The starting design is a 124-residue nanobody that sits against the helices of small ribosomal subunit protein bS20 from the PVC group of bacteria. All structures and outcomes described here are computed, and none has been measured.

Target sequence: MPHHQAQKKSLRQDAKRYERNRSAKSRVRTLEKKLRATLAKGDVEGARAQFKDVQKALDHAKSRKLLKAETVSRKKGQLAKHVNALAASSAQ

Starting nanobody: QVQLVESGGGLVQPGGSLRLSCAASGFSFIMFDFAWFRQAPGKEREGVSWLEALSGRATYVDSVKDRFTISRHNANNTVYLQMNMLKPEDTAIYYCAAFIELYEDDPNLDEAYWGQGTQVTVSS

Numbering is sequential along each chain and follows no antibody scheme. In CDR3, Ile100, Leu102 and Tyr103 cover a target surface that includes Glu32, Arg36, Leu39 and Leu79. CDR1 reaches from target Ala40 to Ser89, and Leu54 of CDR2 rests on target Lys81 and His82. Each variant is compared with its parent, the best design so far, and its edits are kept only if it becomes the new parent.

## Variant 1: Tyr103Leu

Tyr103 hydrogen-bonds to target Glu32 and lies against Lys75, Gln78 and Leu79. With leucine, predicted affinity falls. The pose shifts, and the hydrogen bond and Gln78 contact disappear, losses that probably outweigh a new salt bridge from binder Asp105 to target Lys75.

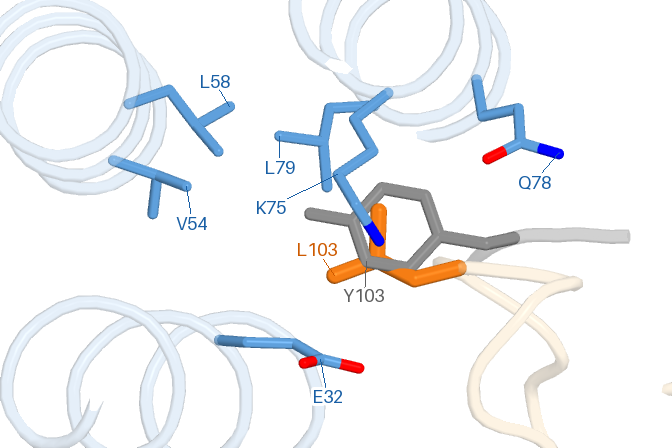
Tyr103Leu, old side chain gray and new orange, with target Glu32, Lys75, Gln78 and Leu79 in blue. The close-ups each come from a single predicted structure, whose polar contacts are dashed; a bond that most other predictions lack is treated as absent in the text.

## Variant 2: Phe27Leu

Phe27 in CDR1 rests on target Ala40. The variant comes out about level in the prediction. Leucine only grazes the alanine, suggesting that the ring contributes little.

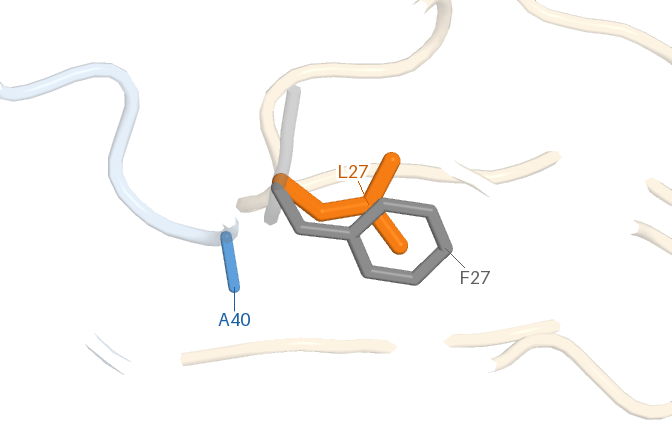
Phe27Leu beside target Ala40.

## Variant 3: Ser28Gly/Ile30Gly

In CDR1, Ser28 shares a backbone-to-backbone hydrogen bond with target Ala40, and Ile30 touches target Ser89. The modelled interaction gets much weaker. Both contacts fade, and binder Leu102 leaves target His82 as the pose moves. Two glycines may loosen the loop, though their effects cannot be separated.

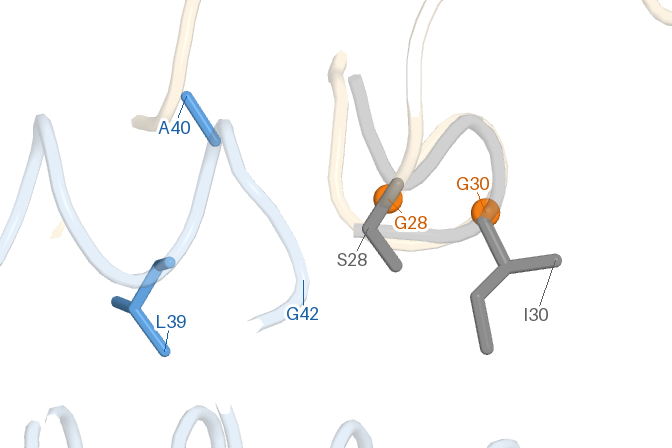
Ser28Gly/Ile30Gly near target Leu39, Ala40 and Gly42, with the parent laid onto the new pose.

## Variant 4: Glu104Gln

Glu104 in CDR3 just brushes target Gln78. Predicted affinity is essentially unchanged. Despite a shifted pose, glutamine makes the same marginal contact, so the charge seems unimportant here.

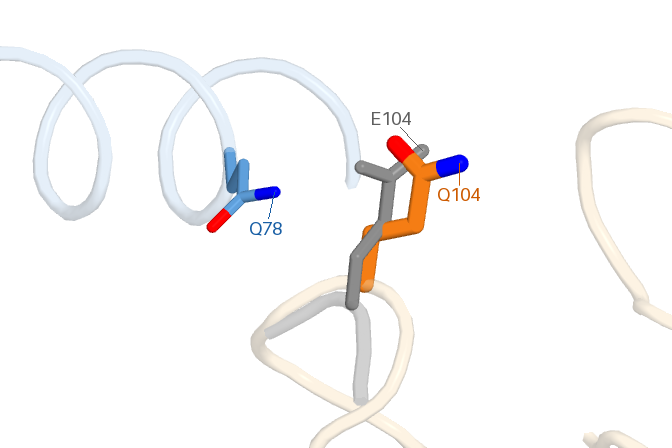
Glu104Gln beside target Gln78.

## Variant 5: Trp50Met/Glu111Asp

Trp50 in CDR2 has no lasting target contact, while Glu111 in CDR3 lies against target Lys33. Predicted affinity rises, and this variant becomes the parent. In a shifted pose, Asp111 adds a salt bridge to that lysine, and Met50 stays off the target. The shorter acid may place its charge better, but neither edit is tested alone.

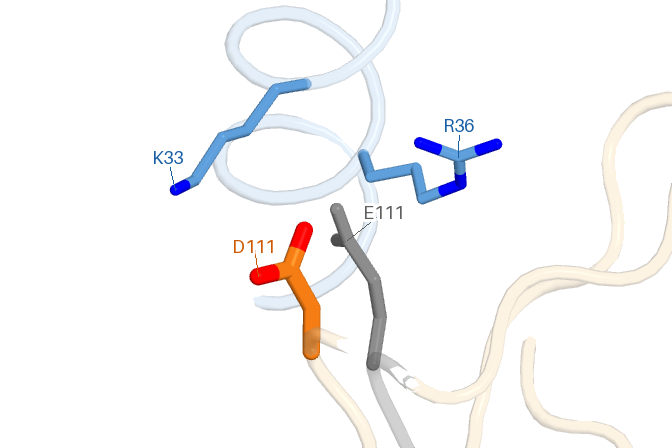
Glu111Asp with target Lys33 and Arg36.

## Variant 6: Met31Ile

Met31 in CDR1 lies across target His82, Ala85 and Leu86. Isoleucine comes out behind in the prediction. It exchanges His82 for target Leu39, and binder Ile100 loses target Ala40, although binder Ser28 gains a hydrogen bond there. In this parent, a flexible, unbranched chain may fit the helix better.

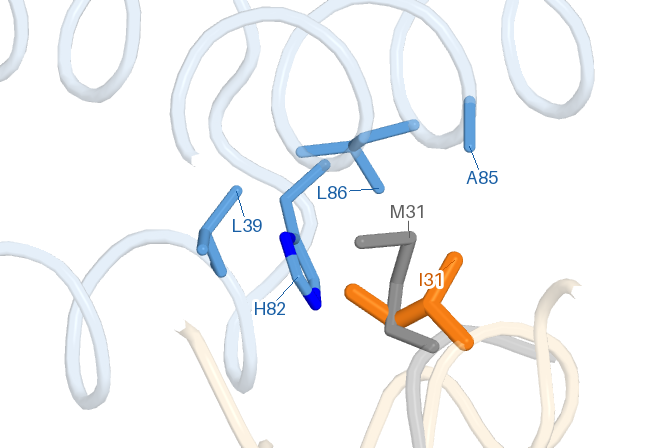
Met31Ile among target Leu39, His82, Ala85 and Leu86.

## Variant 7: Tyr103Gly

This edit removes the side chain that bonds to target Glu32 and covers Lys75, Gln78 and Leu79. Predicted affinity falls steeply. In the altered pose, the glycine backbone bonds to target Arg74, and binder Glu104 pairs with target Arg36 but nears the like-charged Glu32. These contacts apparently cannot replace the tyrosine's.

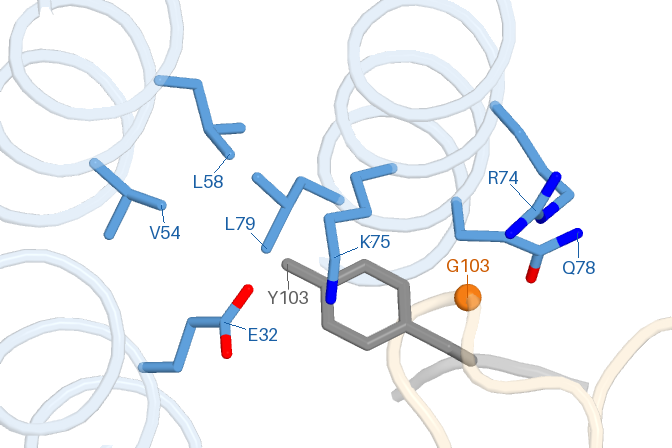
Tyr103Gly with target Glu32, Arg74, Lys75, Gln78 and Leu79.

## Variant 8: Ser28Arg/Glu104Asp

Ser28 bonds through its backbone to target Ala40, and Glu104 skims target Gln78. The pair comes out far behind in the prediction. No reliable pose emerges, so contacts cannot explain the loss. Arginine may be too bulky, but either edit could be responsible.

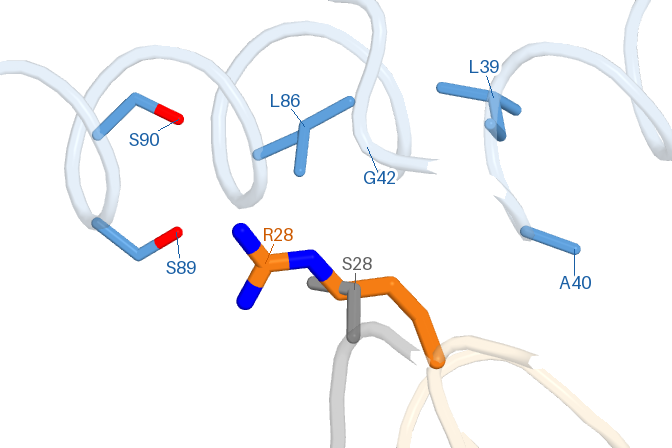
Ser28Arg near target Leu39, Ala40, Leu86 and Ser89.

## Variant 9: Tyr103Phe

Tyr103 offers its hydroxyl to target Glu32, and this edit deletes only that group. The modelled interaction becomes much weaker. The ring still meets target Glu32, Lys75, Gln78 and Leu79, but the hydrogen bond is gone and the pose moves. All three replacements lose this bond, which suggests that packing alone is insufficient.

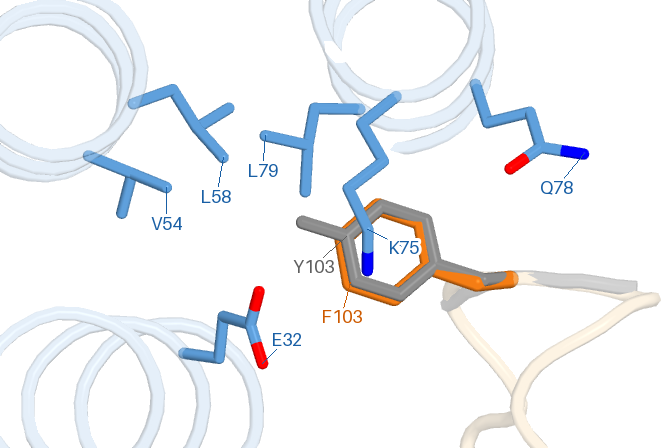
Tyr103Phe with target Glu32, Lys75, Gln78 and Leu79.

## Variant 10: Asp110Tyr

Asp110 in CDR3 makes no persistent contact with the target. Predicted affinity falls sharply, and the binder cannot be placed with confidence. Contacts offer no explanation, though the aspartate may support the loop's shape.

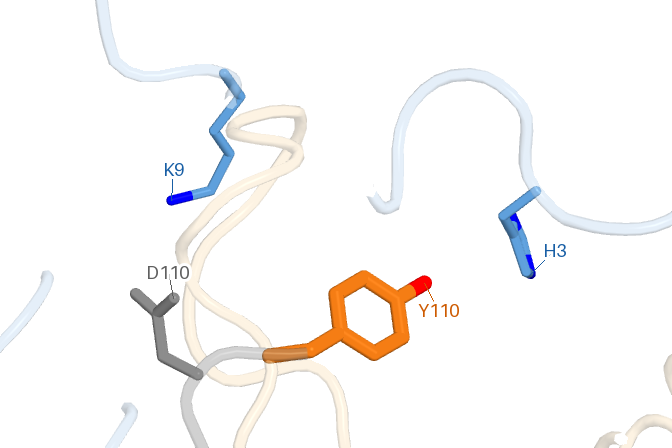
Asp110Tyr laid onto the parent's pose, with target His3 and Lys9.

## Variant 11: Asp105Gln

Asp105 in CDR3 has no stable target partner in this parent. The modelled interaction stays about as strong. Glutamine finds no partner either, so there is probably little to gain or lose.

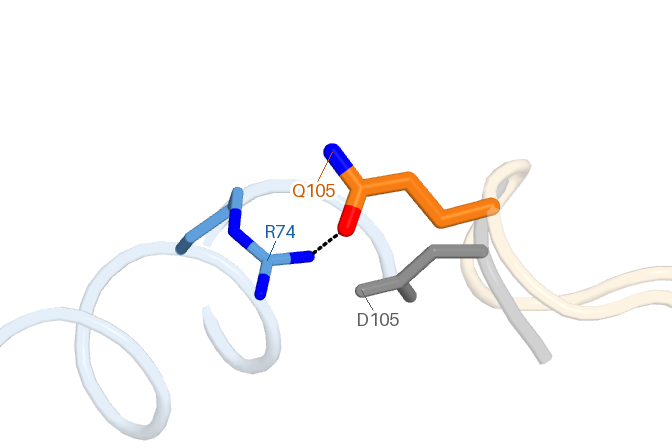
Asp105Gln near target Arg74.

## Variant 12: Leu102Asp

Leu102 nestles among target Glu32, Arg36, Leu79 and His82. Aspartate comes out far behind in the prediction, with no dependable pose. It likely sacrifices hydrophobic packing while burying a negative charge beside Glu32.

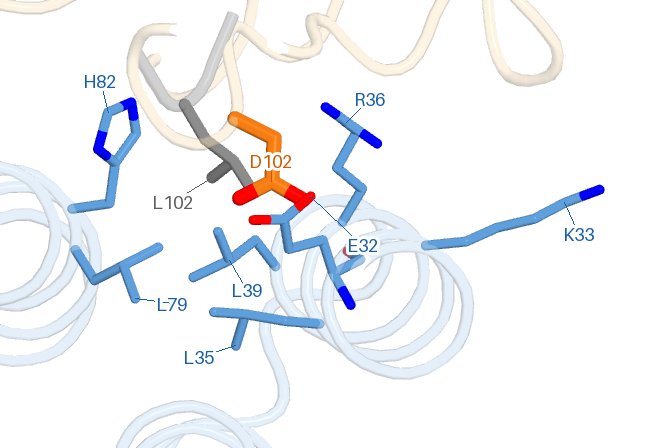
Leu102Asp laid onto the parent's pose, among target Glu32, Arg36, Leu79 and His82.

## Variant 13: Asp106Glu

Asp106 in CDR3 makes glancing contact with target Lys75. The modelled interaction gets stronger, and the edit is carried forward. Glu106 forms a salt bridge with that lysine, although binder Asn108 slips off target Arg36. The extra methylene probably brings the charge within reach.

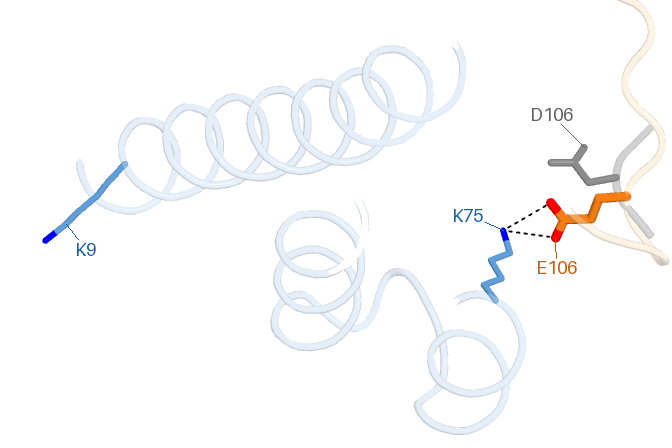
Asp106Glu with target Lys9 and Lys75.

## Variant 14: Phe32Arg/Asn108His

Phe32 in CDR1 presses on target Ala40, while Asn108 in CDR3 hardly reaches target Arg36. Predicted affinity falls a long way, and the pose is uncertain. Arginine may suit the nonpolar contact poorly, but the histidine could also contribute.

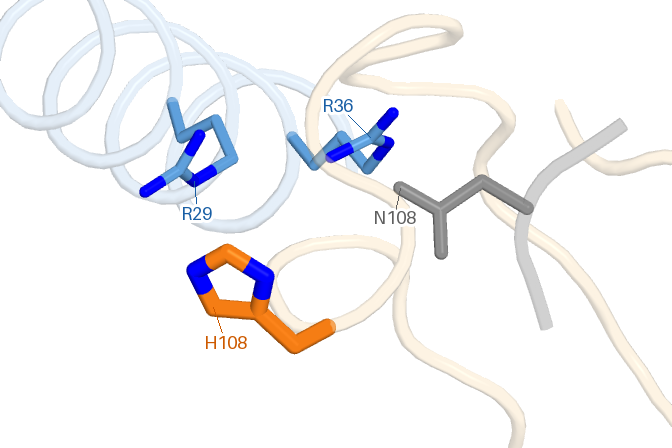
Asn108His laid onto the parent's pose, near target Arg29 and Arg36.

## Variant 15: Met31Ile

In the current parent, Met31 still spans target His82, Ala85 and Leu86. The modelled interaction gets weaker. Isoleucine again trades His82 for target Leu39. CDR1 gains contacts at target Leu39 and Ala40, but binder Ile100 loses its packing against target Arg36 and Ala40, which may cost more.

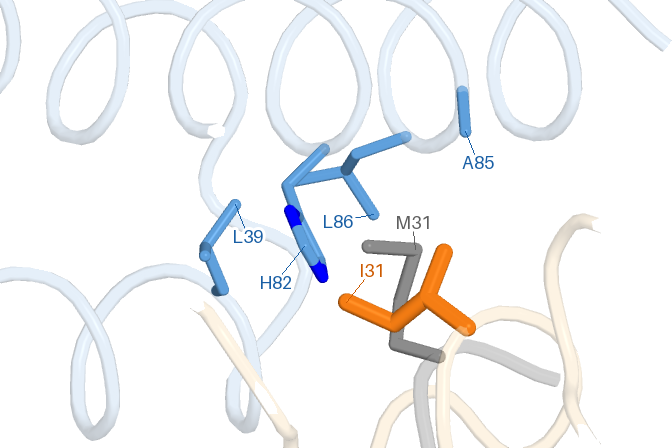
Met31Ile with target Leu39, His82, Ala85 and Leu86.

## Variant 16: Glu101Asp

Glu101 in CDR3 hydrogen-bonds to target His82 through its backbone. Predicted affinity holds roughly steady. Aspartate keeps both the bond and the charge, so side-chain length seems to matter little.

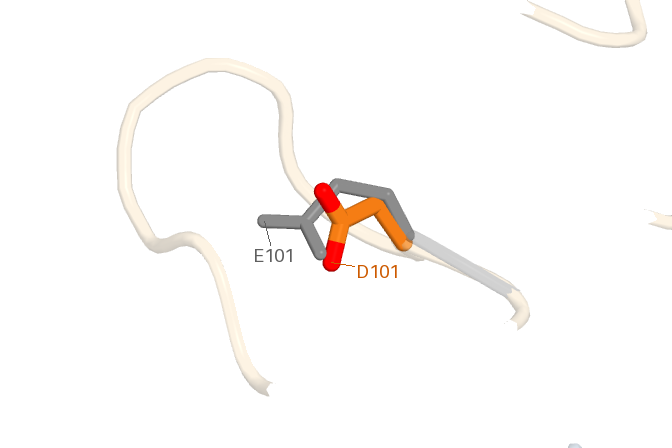
Glu101Asp, with no target residue close enough to draw.

## Variant 17: Asp105Leu

In this parent, Asp105 forms a salt bridge with target Arg74. With leucine, predicted affinity falls. The bridge vanishes, as does the backbone bond from binder Glu104 to target Gln78. Glutamine may have been tolerated earlier because that parent had no bridge to lose.

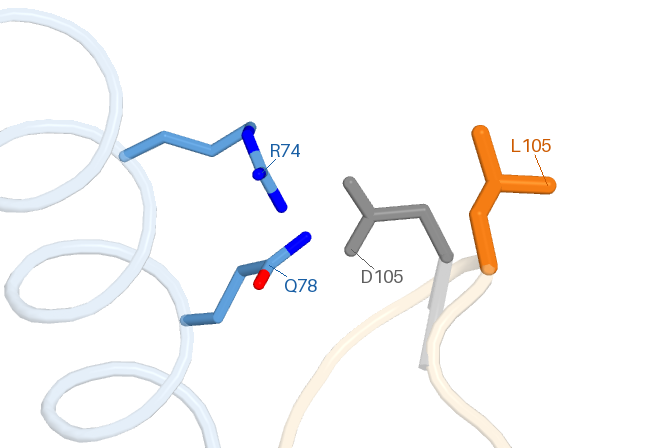
Asp105Leu near target Arg74 and Gln78.

## Variant 18: Glu101Gln

Glu101, whose backbone bonds to target His82, becomes a neutral amide. The variant comes out ahead in the prediction and is the new parent. The contacts are unchanged and do not explain the gain. Since aspartate made little difference, removing a charge from this acidic loop may be what helps.

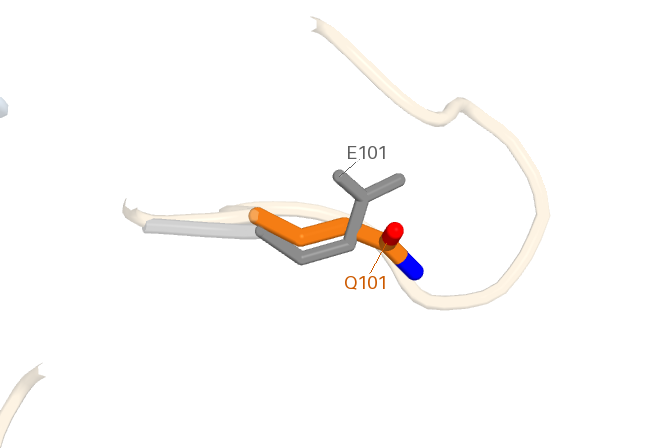
Glu101Gln, with no target residue near enough to show.

## Variant 19: Met31Ile/Asp33Ser

Met31 touches target His82, Ala85 and Leu86, while Asp33, also in CDR1, has no steady partner. Predicted affinity scarcely moves, so the parent stays. Isoleucine again swaps His82 for target Leu39, and Ser33 remains off the target. Other contacts come and go, but binder Ile100 keeps its packing this time. That may explain the tolerance, whether it stems from Ser33 or from the changed parent.

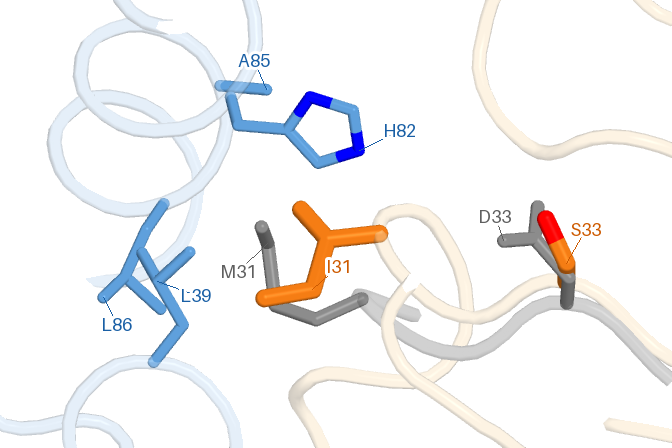
Met31Ile/Asp33Ser with target Leu39, His82, Ala85 and Leu86.

## The final design

The best design is variant 18, which carries Trp50Met/Glu101Gln/Asp106Glu/Glu111Asp. It comes out far ahead of the start in the prediction, with a confidently modelled interface.

Final sequence: QVQLVESGGGLVQPGGSLRLSCAASGFSFIMFDFAWFRQAPGKEREGVSMLEALSGRATYVDSVKDRFTISRHNANNTVYLQMNMLKPEDTAIYYCAAFIQLYEDEPNLDDAYWGQGTQVTVSS

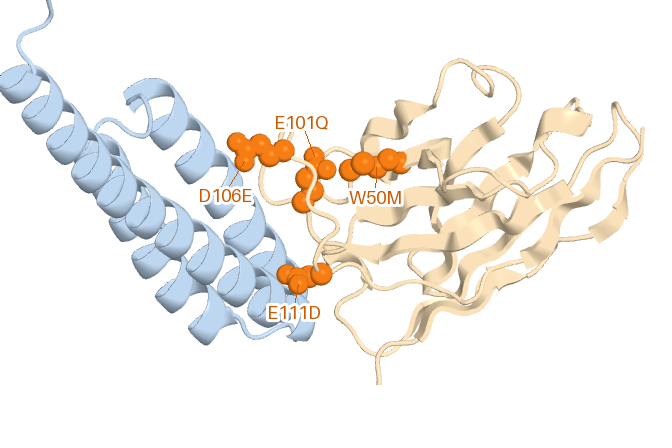
The final complex, target pale blue and binder pale orange, with side chains that differ from the start as orange spheres.

The predictions favor a hydrophobic CDR3 core: Ile100 against target Arg36, Leu39 and Ala40, Leu102 against target Leu79 and His82, and Tyr103 with its hydroxyl bonded to target Glu32. In CDR1, they favor keeping Ser28, Ile30 and Phe32, although these were changed only in pairs, and methionine is the safer choice at position 31.

Around this core, the predictions favor acids that reach the target's basic residues. Binder Asp105 pairs with target Arg74, Glu106 with target Lys75, and Asp111 with target Lys33 and Arg36. At binder position 101, which makes contact through its backbone, neutral glutamine is preferred.

The changes the predictions warn against are a negative charge at binder position 102, loss of the hydroxyl at 103, paired glycines in CDR1, and tyrosine in place of Asp110, even though that aspartate has no steady contact with the target.